Side-chain replacements in a minibinder against a bacterial mannose-6-phosphate isomerase type II C-terminal domain-containing protein

A site built mostly from β-strands poses a problem of fit for a helical binder, which must cover exposed nonpolar side chains while accommodating the polar groups of the surrounding backbone and loops. Here the site belongs to a bacterial mannose-6-phosphate isomerase type II C-terminal domain-containing protein, and the binder is a 63-residue miniprotein with three helices. Every structure and binding outcome described here comes from computation, and none from experiment.

Target sequence, possibly a single domain of the protein: MEKEMEKDVRPWGNFVVLGSFISSDGTQVVIKKITVNPGARLSLQSHQKRAENWVRVAGRGLAEVDGREVILKEGQSVFVPVGIKHRLTNTSSKEELVIIEVATGDFDESDIERFADDYGRLD

Starting binder sequence: NNYQLKEFKEASEKIKKIFRKYGLTKKVFKAVLDIAKELALRNDDDPEARKEYDEAMEKIMNQ

The two are predicted to dock like this:
């Protein structure tokens, strides 16, 4: 019996892992649904071992990638290379921003460097 | 391999459910699945592996 997918709750919203598998060259692929609360944004962060692709599903927002801002258009993918500073921002004060993230690489919980965070999670 | 394809199919069904909820076009759904497929097949030049993923996508896209 399949249950509802488990949410991983964060101060800015939540994510749900939709699937995970190994590519032919042995790297992992992880697909997430990311939901960002109205007016919230993720930390400005980088990962040394994985890259990400973002596709907006609902709402309005912008992506910061390598110091450049990209307005998220429905169906447009945004690529975040390994090691590059990035952040998702929900630019609506009323609606959730929903993104599908397709990421690949070596997934390690400690593989995160935060450069700015509205919630005090800088180390 | 069969485990990897099974996981791709399961993830694709979950993504499809999201797309139905938000009324997204078939074009956007395919774009997401194409990204996942190409990553799954990265550095794999076996035409049978690609055929299996293409067939799985076609079924999911058209059901």
């Amino acid at each position: 019996m399949e249950k509802e997918m488990e949410k991983d709750v964060r101060p800015w919203g939540n994510f749900v892992v939709l699937g995970s598998f190994i590519s032919s060259d042995g790297t992992q692929v992880v697909i997430k649904k990311i939901t960002v609360n109205p007016g919230a944004r993720l930390s400005l962060q980088s990962h040394q071992k994985r890259a990400e692709n973002w596709v907006r599903v609902a709402g309005r927002g912008l992506a910061e990638v390598d110091g450049r801002e990209v307005i998220l258009k429905e169906g447009q993918s945004v690529f975040v290379p390994v090691g590059i500073k990035h952040r998702l921002t929900n630019t609506s004060s009323k609606e959730e921003l929903v993104i599908i993230e397709v990421a690949t690489g070596d997934f390690d919980e400690s593989d995160i460097e935060r450069f700015a965070d509205d919630y005090g999670r800088l180390d | 391999n069969n485990y990897q394809l099974k996981e791709f199919k399961e993830a694709s069904e979950k993504i499809k459910k999201i797309f139905r909820k938000y009324g997204l076009t078939k074009k956007v759904f395919k774009a997401v699945l194409d990204i996942a497929k190409e990553l799954a097949l990265r550095n794999d030049d076996d035409p049978e592996a690609r055929k299996e993923y293409d067939e799985a996508m076609e079924k999911i896209m058209n059901q």

In the starting model, binder helix 1 runs from target Phe21 past Leu18 to Val57. Helix 2 crosses target Val55 and Val102, and its end and the following loop meet target Ser24 and Asp25. Each variant makes one replacement in the working design, which is the best-ranked sequence up to that point.

Replacing binder Leu39 with Gln, in helix 2, leaves predicted binding essentially unchanged. Glutamine keeps the contacts of leucine with target Val29 and Thr104 and adds a hydrogen bond to Thr104, while binder Arg42 gains contacts with target Asp25 and Thr104. The new bonding may only repay the cost of taking an amide out of water. Leu39 stays.

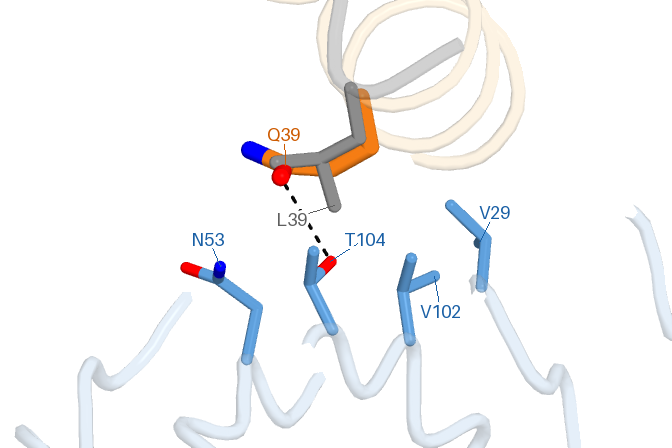
Binder Leu39 to Gln, with the old side chain in gray, the new one in orange, and target Val29, Asn53, Val102 and Thr104 in blue. Each close-up shows one of several predicted models, with close polar atoms joined by dashes; only those that persist from model to model count as bonds in the text.

The Phe8 to Val variant, in binder helix 1, ranks lower. Both side chains touch target Phe21, but valine offers the ring less surface and is also less suited to a helix, either of which could explain the loss. A hydrogen bond appearing between binder Thr25 and target Glu74 does not compensate, and Phe8 is kept.

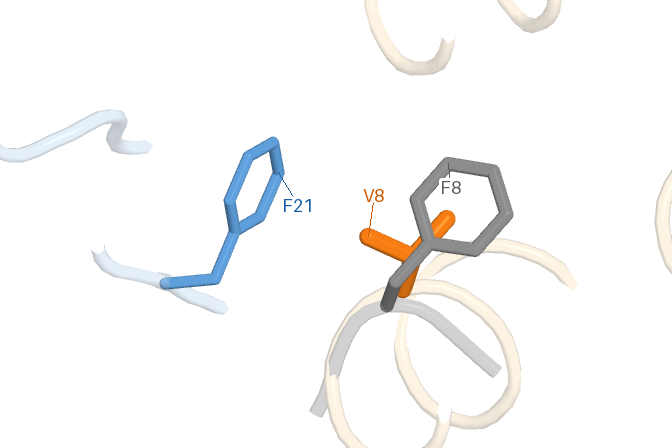
Binder Phe8 to Val, shown with target Phe21.

Val32 to Phe, in binder helix 2, is predicted to impair binding. Valine rests against target Val55, whereas the ring reaches Ile31, Ile100 and Val102 instead. Some contacts form elsewhere, but binder Lys14 loses its packing and hydrogen bond with target Leu18, and binder Tyr22 leaves target Ala58. This suggests that the bulky ring disturbs the seating of helix 1. The working design retains Val32.

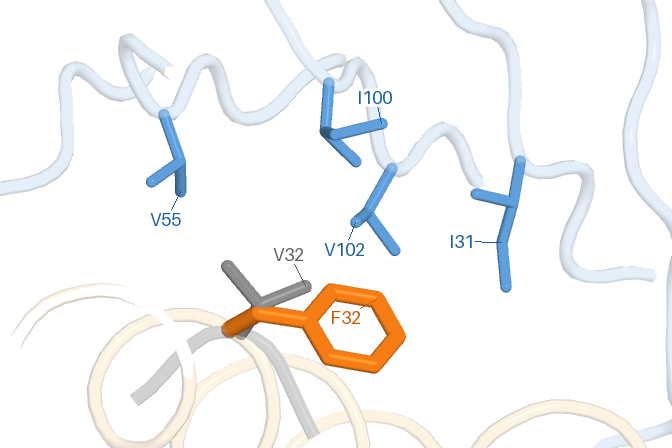
Binder Val32 to Phe, among target Ile31, Val55, Ile100 and Val102.

For Ala11 to Glu, in binder helix 1, the predicted effect is negative. Alanine only grazes target Leu18, Gly19 and Ile31. Glutamate lies against Gly19 and Ser20 and hydrogen-bonds to the Ser20 backbone. Despite further gains elsewhere, binder Ile18 loses contact with target Lys33, as does binder Tyr22 with target Val57. A long, charged side chain is probably costly to accommodate so near the strand, and the replacement is dropped.

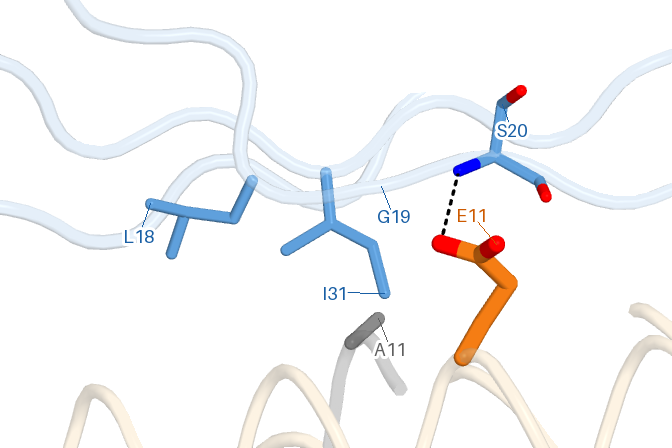
Binder Ala11 to Glu, near target Leu18, Gly19, Ser20 and Ile31.

Ala36 to Ile, in binder helix 2, is predicted to improve binding. Alanine scarcely reaches target Phe21, Ile31 and Val102, and isoleucine sits firmly against those same residues, although binder Ile15 loses its contact with target Ile31. The larger aliphatic group appears to fill a nonpolar gap, shielding it from water without burying a charge. Ile36 enters the working design.

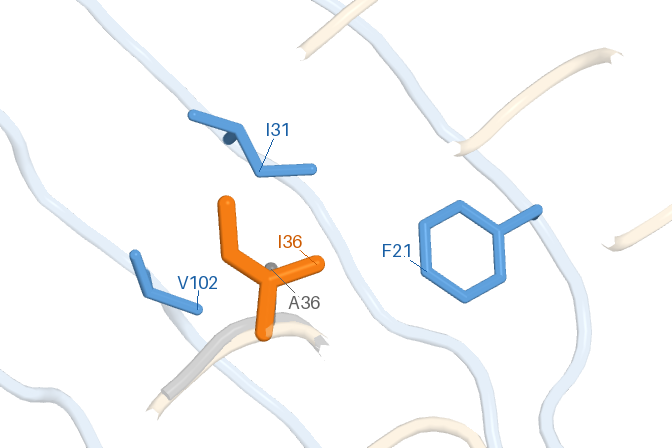
Binder Ala36 to Ile, among target Phe21, Ile31 and Val102.

The Met61 to Leu variant, in binder helix 3, ranks level with the updated working design. Neither side chain makes a persistent contact with the target, which is consistent with a neutral exchange of similar residues away from the interface. Met61 remains.

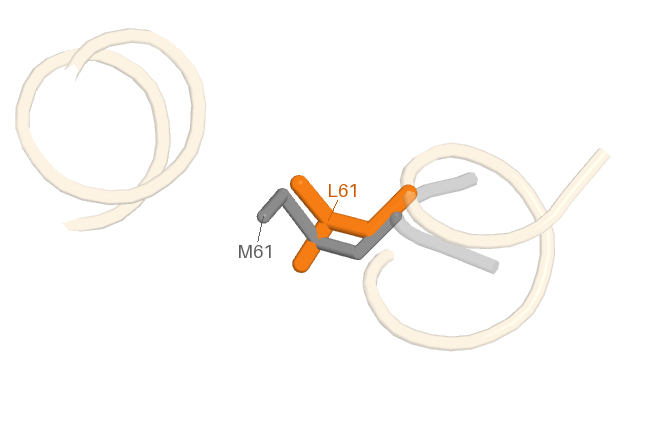
Binder Met61 to Leu, with no target residue near enough to be drawn.

With Asn43 to Gly, in the binder loop after helix 2, predicted binding is improved. Asparagine touches and hydrogen-bonds to target Asp25, while glycine only brushes Ser24 and Asp25. The neighboring binder Arg42, however, now settles against Asp25 and forms a backbone-to-backbone hydrogen bond with it. Binder Asp44 gives up its hydrogen bond to target Ser24, and binder Val28 its contact with target Glu74.

Glycine allows backbone angles that are difficult for other residues, so it may let the loop fit with less strain. Similar Arg42 contacts arise without benefit in the Leu39 to Gln variant, so they are unlikely to be the whole explanation. Gly43 is carried forward alongside Ile36.

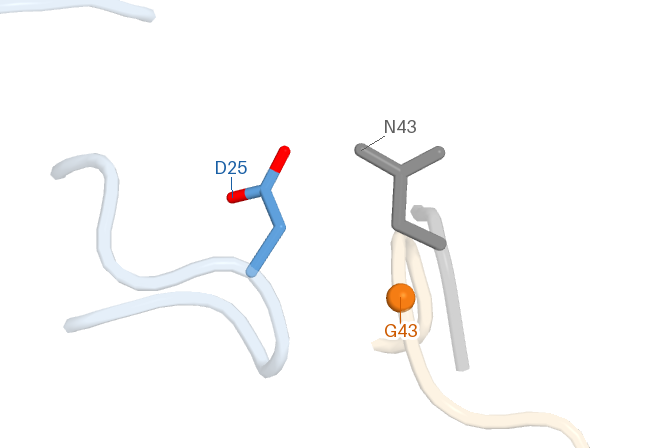
Binder Asn43 to Gly, shown with target Asp25.

Changing binder Gln4 to Met, early in helix 1, reduces predicted binding. Glutamine touches target Phe21 and hydrogen-bonds to the backbone of Ile22. Methionine spreads over Phe21, Ile22, Ser23 and Ser24 but loses that bond, which implies that the polar link is worth more here than broader packing. Gln4 is retained.

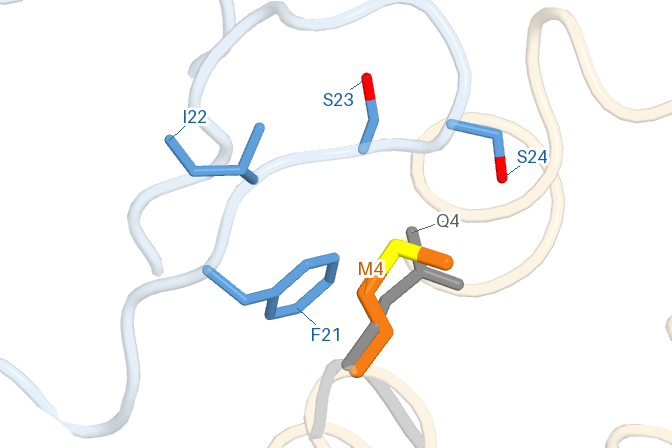
Binder Gln4 to Met, beside target Phe21, Ile22, Ser23 and Ser24.

Changing binder Gln4 to Arg leaves the ranking about the same. Arginine preserves both the contact with target Phe21 and the bond to the Ile22 backbone, supporting the idea that this position needs a hydrogen-bond donor. It also touches target Ser23 and Ser24 and bonds to Ser24, and binder Leu39 gains contact with target Val29, all without evident advantage. The working design keeps glutamine.

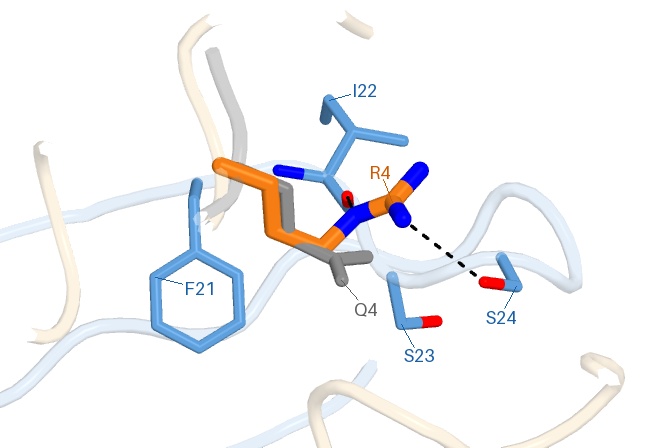
Binder Gln4 to Arg, beside target Phe21, Ile22, Ser23 and Ser24.

The Ala40 to Ser variant, toward the end of binder helix 2, ranks worse. The backbone at this position still hydrogen-bonds to target Ser24, but the contact of alanine with target Phe21 disappears, as does the bond from binder Gln4 to the target Ile22 backbone. A hydroxyl seems to suit this spot beside the ring less well than a plain methyl group. Ala40 stays.

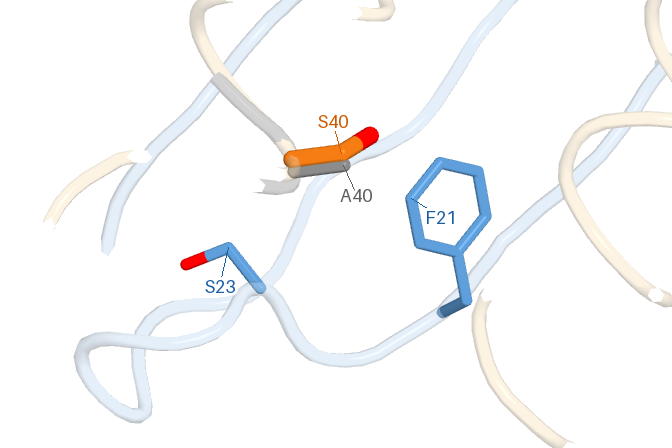
Binder Ala40 to Ser, near target Phe21 and Ser23.

Glu7 to Met, in binder helix 1, has a neutral predicted effect. Both side chains lean on target Phe21, and binder Gln4 gains a hydrogen bond to target Ser24. The methylene groups of glutamate may already supply what the ring can use from this direction, and methionine is not adopted.

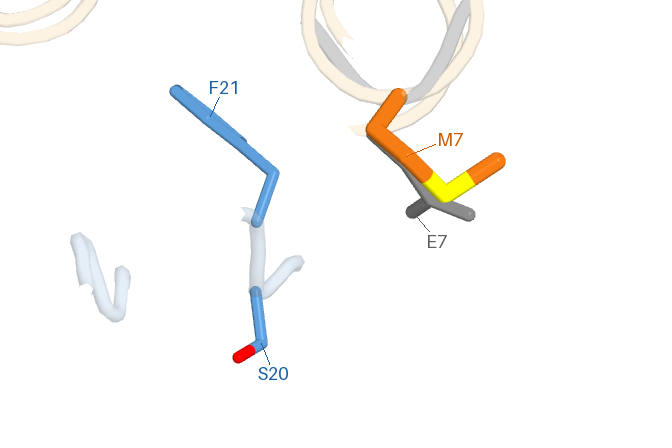
Binder Glu7 to Met, shown with target Ser20 and Phe21.

When binder Glu7 is changed to Lys, predicted binding is about the same. The contact with target Phe21 survives the charge reversal, and binder Gln4 again bonds to target Ser24. The sign of the charge therefore appears unimportant, and Glu7 remains.

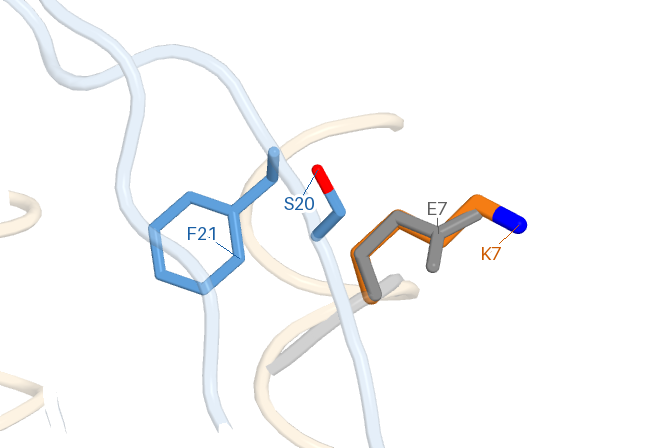
Binder Glu7 to Lys, shown with target Ser20 and Phe21.

The binder variant Glu7 to Gln ranks on a par with the working design. Glutamine removes the charge while keeping nearly the same shape, and it still meets target Phe21. The extra bond from binder Gln4 to target Ser24 recurs without benefit, and the replacement is not kept.

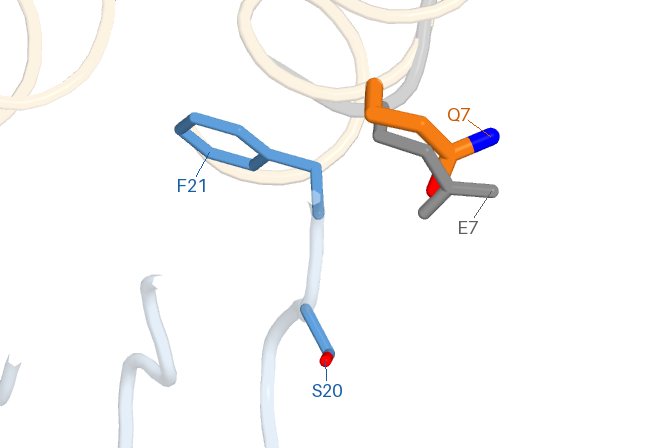
Binder Glu7 to Gln, shown with target Ser20 and Phe21.

Binder Glu7 to Arg makes no appreciable difference to predicted binding. Arginine lies against target Phe21 as glutamate does, with the same added bond between binder Gln4 and target Ser24. The residues tried here all have an aliphatic stem, which probably makes the contact whatever the end group. Glu7 is left in place.

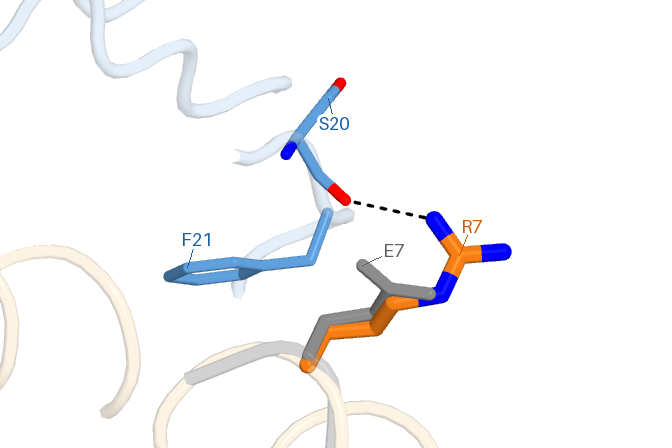
Binder Glu7 to Arg, shown with target Ser20 and Phe21.

After Phe19 to Tyr, in binder helix 1, predicted binding is effectively unchanged. Phenylalanine touches target Val57, whereas tyrosine has no lasting target contact. Nearby, target Glu74 trades binder Leu24 for Thr25 and Val28, and Val28 leaves target Gly75. Binder Gln4 also bonds to target Ser24. These shifts may cancel, or the Val57 contact may contribute little. Phe19 is kept.

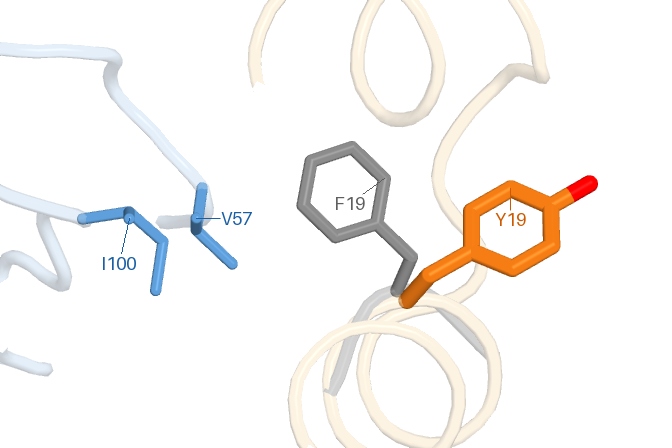
Binder Phe19 to Tyr, near target Val57 and Ile100.

The Val32 to Trp variant, in binder helix 2, ranks far lower. Where valine touches only target Val55, the indole extends across Asn53, Trp54, Val55, Ile100 and Val102. Other contacts appear elsewhere, but binder Ile35 loses target Val102. The penalty grows from phenylalanine to tryptophan, which suggests that the added contacts reflect crowding in a space suited to a small side chain. Val32 is retained.

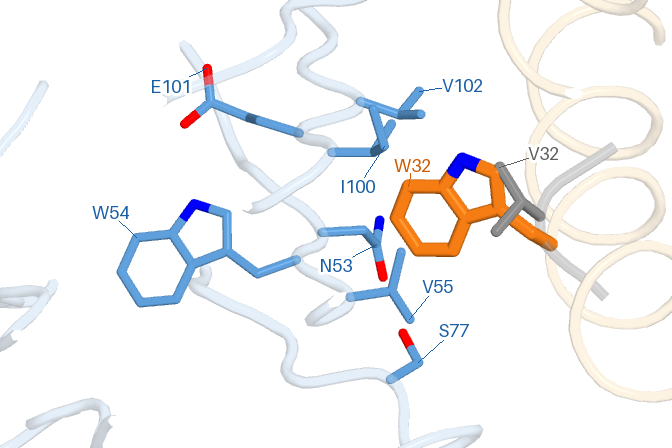
Binder Val32 to Trp, among target residues including Asn53, Trp54, Val55, Ile100 and Val102.

The best design overall combines Ala36 to Ile with Asn43 to Gly. It ranks far higher than the starting binder, and its interface is predicted with confidence.

Final binder sequence: NNYQLKEFKEASEKIKKIFRKYGLTKKVFKAVLDIIKELALRGDDDPEARKEYDEAMEKIMNQ

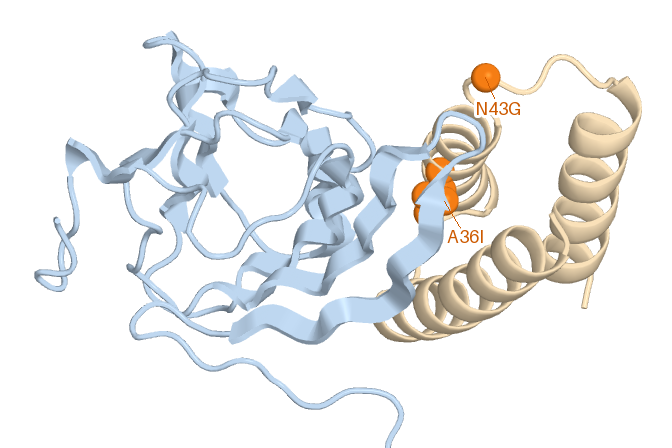
The final complex, with the target in pale blue, the binder in pale orange, and the side chains that differ from the start as orange spheres.

The predictions favor a binder whose nonpolar side chains are matched in size to the target surface. Around target Phe21, they prefer an aromatic ring at binder position 8, the methyl group of alanine at 40, and a larger aliphatic residue at 36, where isoleucine also reaches target Ile31 and Val102. Over target Val55, they prefer a compact valine at binder position 32. Binder Lys14, Ile18, Tyr22, Leu24, Val28 and Ile35 extend the modelled interface, although no variant tests them directly.

At the polar margin, the predictions favor a side chain at binder position 4 that can donate a hydrogen bond to the target Ile22 backbone, as glutamine and arginine do. They also favor glycine at binder position 43, beside the salt bridge and backbone bond between binder Arg42 and target Asp25. Binder position 7 accepts long side chains of either charge or none, and positions 19, 39 and 61 each tolerate the one replacement tried. The changes to avoid in the binder are aromatic bulk at 32, glutamate at 11, valine at 8, serine at 40 and loss of the donor at 4. Several of these touch more of the target yet rank lower, so added contact appears useful only where size and polarity suit the site.